Interviewer: The target is a bacterial disulfide oxidoreductase, with this sequence: MRRTEDGKLEVFVYGTGIICASCVNAPSSEETASWLQSLFNRKYGEQIHVRYIDFQKPTNEEEKAFARRMMLEDLWYPVVLIEDEIVTEGNPNLKKIFKKLDQLGIKPIEDE

The starting minibinder is: PPEERAEYMRNLVEIYQVLQHLFAEDGRSPEDYRRVMKGLTEEDYRELMRIQREYNRTGDRERYMREMKAFMDRKLREQ

This is the structural model for those sequences.
Amino acid sequence: MRRTEDGKLEVFVYGTGIICASCVNAPSSEETASWLQSLFNRKYGEQIHVRYIDFQKPTNEEEKAFARRMMLEDLWYPVVLIEDEIVTEGNPNLKKIFKKLDQLGIKPIEDE
Amino acid sequence: PPEERAEYMRNLVEIYQVLQHLFAEDGRSPEDYRRVMKGLTEEDYRELMRIQREYNRTGDRERYMREMKAFMDRKLREQ
Repeated sequence: MRRTEDGKLEVFVYGTGIICASCVNAPSSEETASWLQSLFNRKYGEQIHVRYIDFQKPTNEEEKAFARRMMLEDLWYPVVLIEDEIVTEGNPNLKKIFKKLDQLGIKPIEDE
Repeated sequence: PPEERAEYMRNLVEIYQVLQHLFAEDGRSPEDYRRVMKGLTEEDYRELMRIQREYNRTGDRERYMREMKAFMDRKLREQ
């Protein structure tokens, strides 16, 4: 399981820093990643860290490889990866994300 | 030339974002988007780049979005 040094599950969001000025009311990829982090903090506490990656500025070989895949396979940004699996493309599908987290044993903090 | 390649790539990514946005507004899935994009020809990419470069010159957002939507609608009909 991909984890930070302090044991948090890493959720990767690949997107672009290029702003679509003509896409009215659409959040940027980075804004989407930030919003997901806030949502995960509320629902799961400190169990999950969202890492945002600009696919045009990859920092290692793994990020370079996925950036190439995004272009070759015409993936729809932003792309959410959990455990090396594409879970959602575009506007995040929270049902799919929560299902994947449940399958990994990541439990919400108590709902009481 | 490196500078021309960088400009081309920047334009291309903006085109992708606009098309993805328009596909989303049309209720299309990422799978529909990929199917259309897989079928694009060199002529199609030249047309998209022409539309983008005209927008870069003029700033005419309304014309840009209209032409990009017309492109999407045409390609969807060709499926």

Designer: Every structure and binding outcome here comes from computation, not experiment.

Interviewer: The first mutant is A24L+Y33A. Binder A24, in helix 1, rests against target W76, and binder Y33, in helix 2, against target D74 and W76. Does the pair bring stronger binding than the start?

Designer: No, predicted binding weakens greatly. L24 leaves target W76 and only grazes target N91, while A33 keeps W76 but loses D74. The swap of sizes probably spoils the fit around the tryptophan. The start remains the working design.

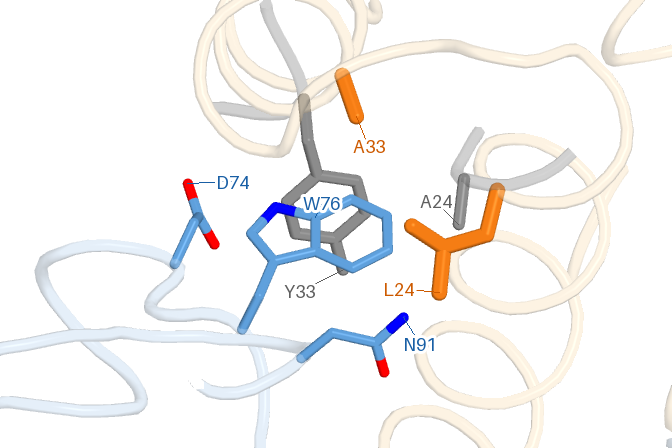
A24L+Y33A is shown with old side chains in gray, new ones in orange, and target D74, W76 and N91 in blue. Only one of the repeated predictions is pictured each time, with dashes for its possible hydrogen bonds; the text goes by what most predictions agree on, which may be fewer bonds.

Interviewer: In P1G+M65Q, the binder's terminal P1 has no lasting contact, and its M65, in helix 4, lies against target S22. Does this mutant lose affinity?

Designer: No, it gains predicted affinity, and both changes enter the working design. G1 stays clear of the target, and Q65 only brushes target S22. Glutamine may suit a polar edge, but the contacts don't explain the gain or say which change matters.

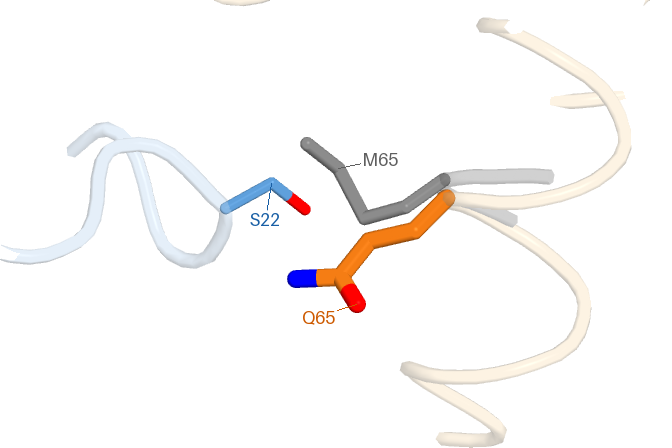
M65Q is shown beside target S22.

Interviewer: H21Y+P30A alters helix 1's H21, which touches target C23, and helix 2's P30, which touches target W76 and E89. Would it bind better or worse?

Designer: Worse than the working design, as modelled. Y21 keeps target C23, adds V24 and A26, and hydrogen-bonds to the V24 backbone. A30 keeps target W76 but loses E89. These contacts don't clearly explain the decline.

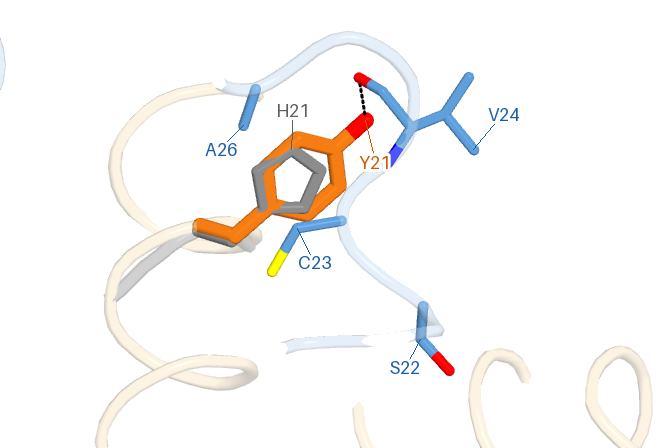
H21Y is shown with target S22, C23, V24 and A26.

Interviewer: In helix 1, binder R10 leans on target I18, and binder E14 skims target I18 and I19. With R10S+E14F, would you call the binder stronger or weaker?

Designer: Weaker, by prediction. F14 settles against target I18, but S10 hardly reaches the target. Binder Y16, Q17 and Y64 also lose contact with target Y77, T16 and S22, respectively, so the pair may shift how the binder sits.

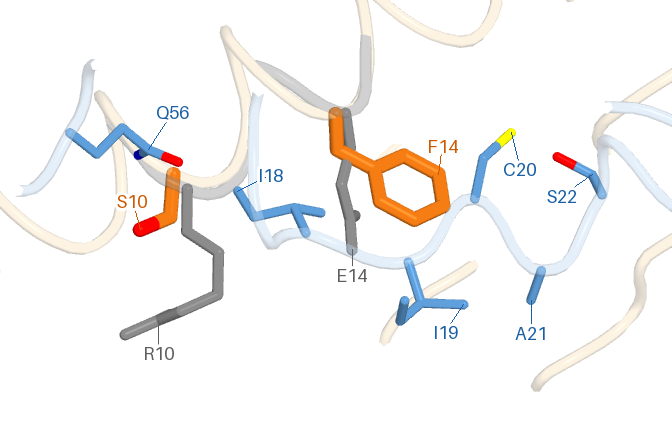
R10S+E14F is shown near target I18, I19 and Q56.

Interviewer: Binder Q17, in helix 1, touches target T16, C20 and Y77 and hydrogen-bonds to the target's I18 backbone. Helix 4's R61 grazes target A21 and S22. Does Q17R+R61H strengthen binding?

Designer: No, predicted binding is far weaker, and the binder cannot be reliably placed on the target. Perhaps the longer, charged arginine cannot fit where glutamine meets the backbone, though the two changes aren't separated.

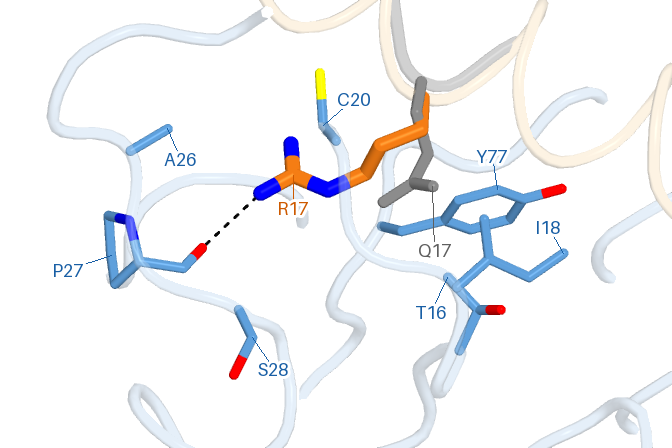
Q17R is shown with target T16, I18, C20 and Y77.

Interviewer: Y16F+Q20L also lies in helix 1. Y16 contacts target M71 and Y77, while Q20 touches target W76 and hydrogen-bonds to the backbone of target L75 and Y77. Is affinity lost?

Designer: Yes, the predicted loss is large, with no trustworthy bound arrangement. Leucine's side chain cannot form hydrogen bonds, which is a plausible cause, but removing the tyrosine hydroxyl could contribute.

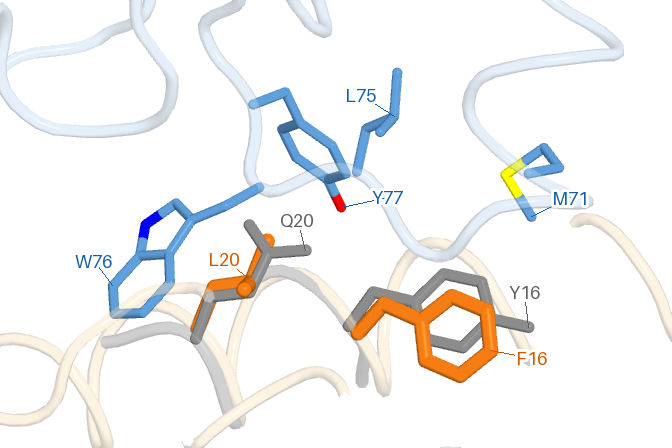
Y16F+Q20L is shown with target M71, L75, W76 and Y77.

Interviewer: R10P+P30R replaces the binder arginine on target I18 and the binder proline on target W76 and E89. Would it bind better or worse than the working design?

Designer: Far worse, in the prediction. R30 keeps both partners and adds a hydrogen bond to the target's E89 backbone, but P10 makes no stable contact. Proline lacks a backbone amide hydrogen and may distort helix 1, although R30 could share the blame.

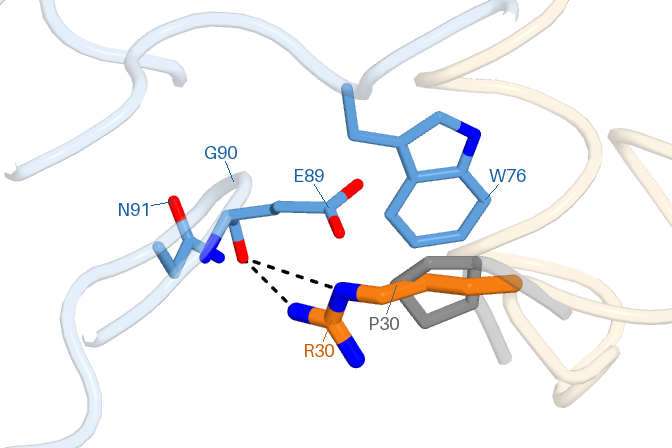
P30R is shown with target W76, E89, G90 and N91.

Interviewer: Helix 1's V13 nestles among target T16, I18 and F55, and its H21 meets target C23. Would V13Q+H21M make a stronger or weaker binder?

Designer: A much weaker one, as computed. M21 still meets target C23. Q13 keeps target I18 and hydrogen-bonds to target Q56 and Y77, but gives up T16 and F55. Among other shifts, binder E14 gains hydrogen bonds to target S22, while binder Q20 loses its bond to target L75. New polar contacts apparently cannot replace the original snug fit.

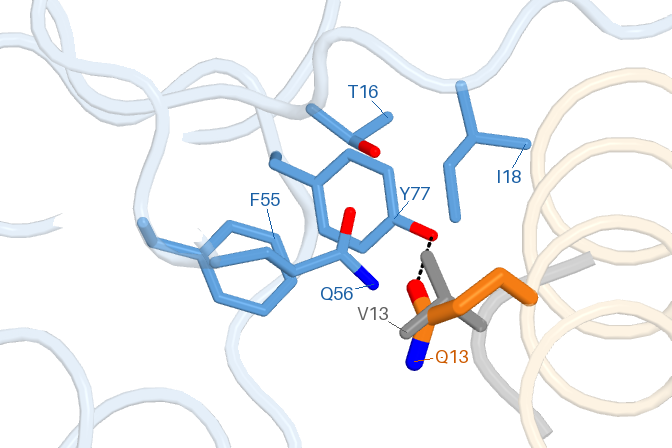
V13Q is shown with target T16, I18, F55, Q56 and Y77.

Interviewer: Y16K+P30A replaces the binder tyrosine on target M71 and Y77, plus the binder proline on target W76 and E89. Does it bring stronger binding?

Designer: Yes, stronger binding is predicted, and both changes join the working design. K16 lies along target M71, hydrogen-bonds to its backbone and forms a salt bridge with target D74. A30 touches only target W76. Binder L12 and V13 now reach target M71, though binder R10 leaves target I18. Lysine's greasy stem and positive tip plausibly suit a methionine beside an aspartate, but its effect isn't isolated.

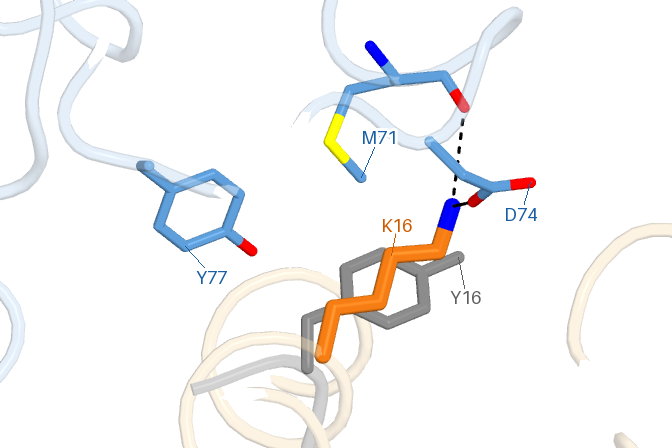
Y16K is shown with target M71, D74 and Y77.

Interviewer: Binder H21 touches target C23, and helix 4's Y64 just brushes target S22. Does H21Y+Y64L lose affinity?

Designer: Yes, predicted affinity drops. Y21 and L64 make the same contacts as their predecessors, so the interface offers no explanation. The ring at binder position 64 might help support the fold.

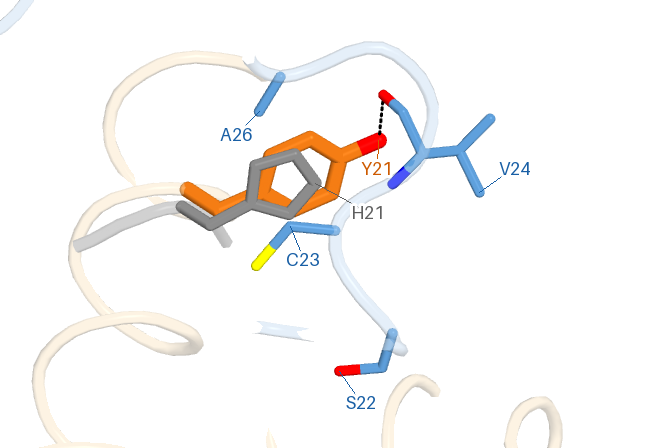
H21Y appears beside target S22, C23, V24 and A26.

Interviewer: Binder V13 now contacts target T16, I18, F55, Q56, M71 and Y77, and binder E14 rests on target I18. Would V13Y+E14D bind better or worse?

Designer: Far worse, as modelled. Y13 loses target T16 and Y77, including the hydrogen bond that valine's backbone makes to Y77, and the shorter D14 scarcely reaches target I18. Together with the glutamine mutant, this suggests that position 13 needs something compact.

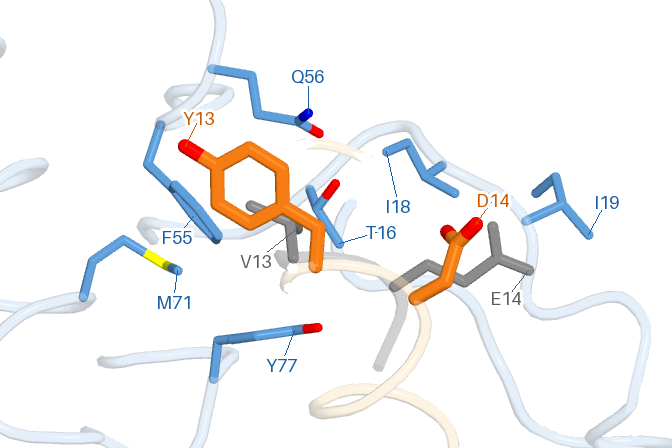
V13Y+E14D is shown among target T16, I18, F55, Q56, M71 and Y77.

Interviewer: E14Q+H21Y changes the binder residues on target I18 and C23, respectively. Would you call the result stronger or weaker?

Designer: Neither; predicted binding is comparable, so the working design stands. Q14 keeps target I18, and Y21 spreads over target S22, C23 and A26. The charge at binder position 14 seems dispensable.

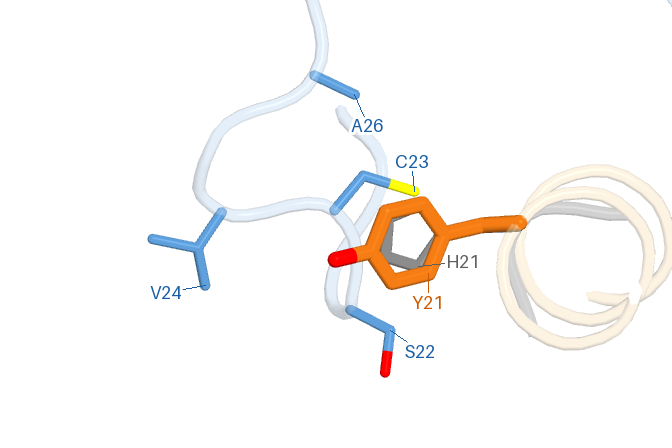
H21Y is drawn with target S22, C23, V24 and A26.

Interviewer: H21Y+T41S pairs the change beside target C23 with one in a binder loop that has no persistent target contact. Does it strengthen binding?

Designer: No, computed binding roughly matches the working design. Y21 touches target C23 and hydrogen-bonds to the target's V24 backbone, while S41 stays out of the interface. The new bond may only repay the cost of displacing water.

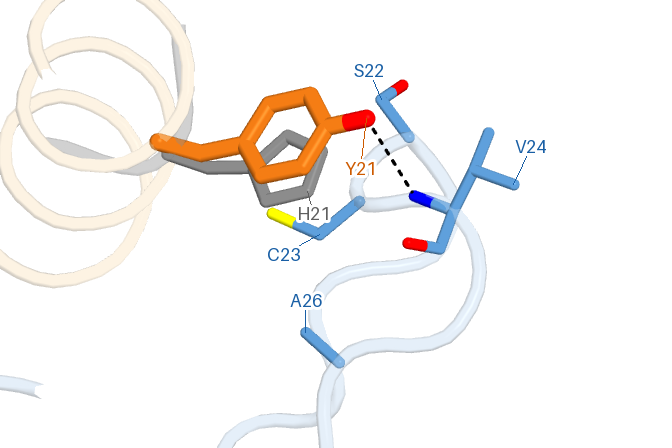
Target S22, C23, V24 and A26 are shown around H21Y.

Interviewer: Binder Q20 hydrogen-bonds to the backbone of target L75 and Y77 and lies against W76 and Y77. Binder A30 also touches target W76. Does Q20I+A30M lose affinity?

Designer: Yes, a large loss is predicted. I20 keeps the packing but neither hydrogen bond. M30 reaches target W76 and E89, and binder A24 slips off W76. Both mutants with a nonpolar position 20 fare badly, which suggests that glutamine's bonds matter.

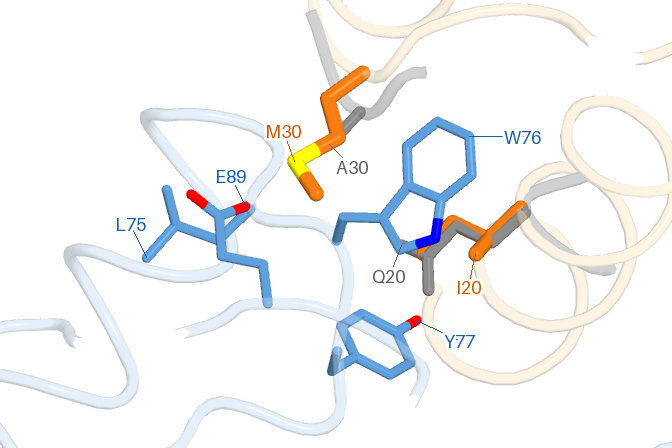
Q20I+A30M is shown with target L75, W76, Y77 and E89.

Interviewer: H21Y+R53M replaces the histidine on target C23 and a helix 3 arginine outside the interface. Would it bind better or worse?

Designer: Neither; the prediction is about the same. Y21 covers target C23, V24 and A26 and bonds to the V24 backbone, while M53 makes no lasting contact. Broader coverage of this target loop seems to add little.

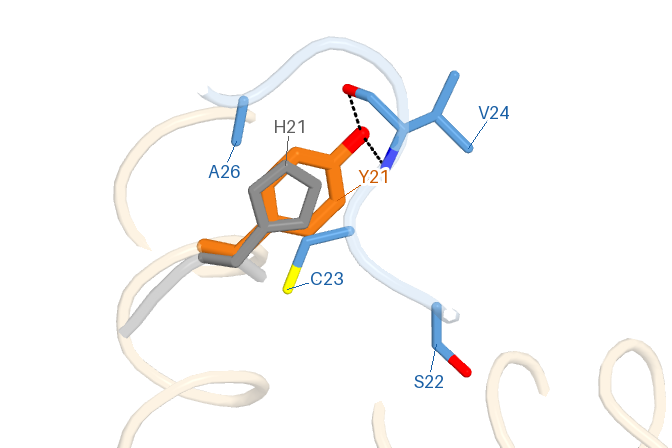
H21Y is pictured near target S22, C23, V24 and A26.

Interviewer: Binder H21 still touches target C23, and binder R61 only grazes target A21. Would H21Y+R61A give a stronger or weaker binder?

Designer: Neither; expected binding is comparable. Y21 contacts target S22, C23 and A26 and bonds to the V24 backbone, and binder Q17 gains a backbone hydrogen bond to target Y77. A61 loses touch with the target, so the arginine probably contributes little.

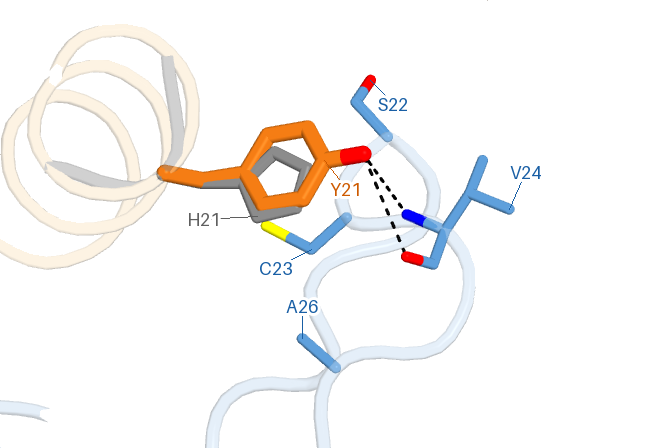
H21Y is shown alongside target S22, C23, V24 and A26.

Interviewer: Which design comes out best overall?

Designer: The working design, carrying P1G+Y16K+P30A+M65Q. It has a confidently modelled interface and is predicted to bind far better than the start. Its sequence is: GPEERAEYMRNLVEIKQVLQHLFAEDGRSAEDYRRVMKGLTEEDYRELMRIQREYNRTGDRERYQREMKAFMDRKLREQ

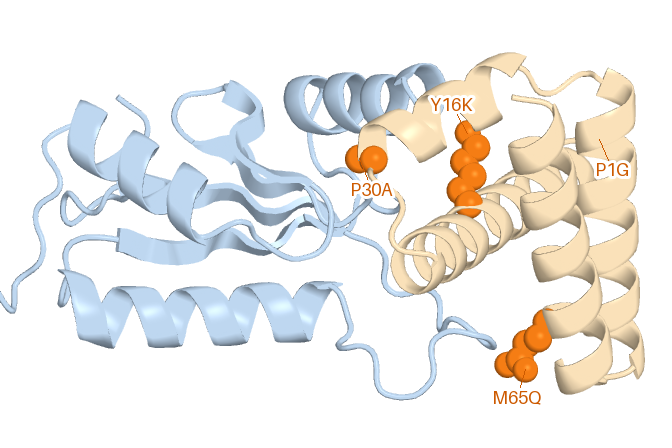
The final complex shows the target in pale blue and the binder in pale orange, with side chains that differ from the start as orange spheres.

Interviewer: What does this target want from a binder?

Designer: The predictions favor an interface carried by helix 1, though paired changes make each assignment an inference. They favor a compact nonpolar residue at binder position 13, against target T16, I18 and F55, and lysine at 16, beside target M71 and D74. Glutamines at binder positions 17 and 20 supply hydrogen bonds to the target's loop backbones. Binder F23, A24, A30 and Y33 surround target W76, and binder R34 pairs with target E89.

They disfavor enlarging position 13, replacing either glutamine, putting proline within helix 1, or enlarging position 24 while trimming 33. Tyrosine at 21 often adds contacts, yet no mutant carrying it improves predicted binding, so preserving the central fit appears to matter more than extending the edge.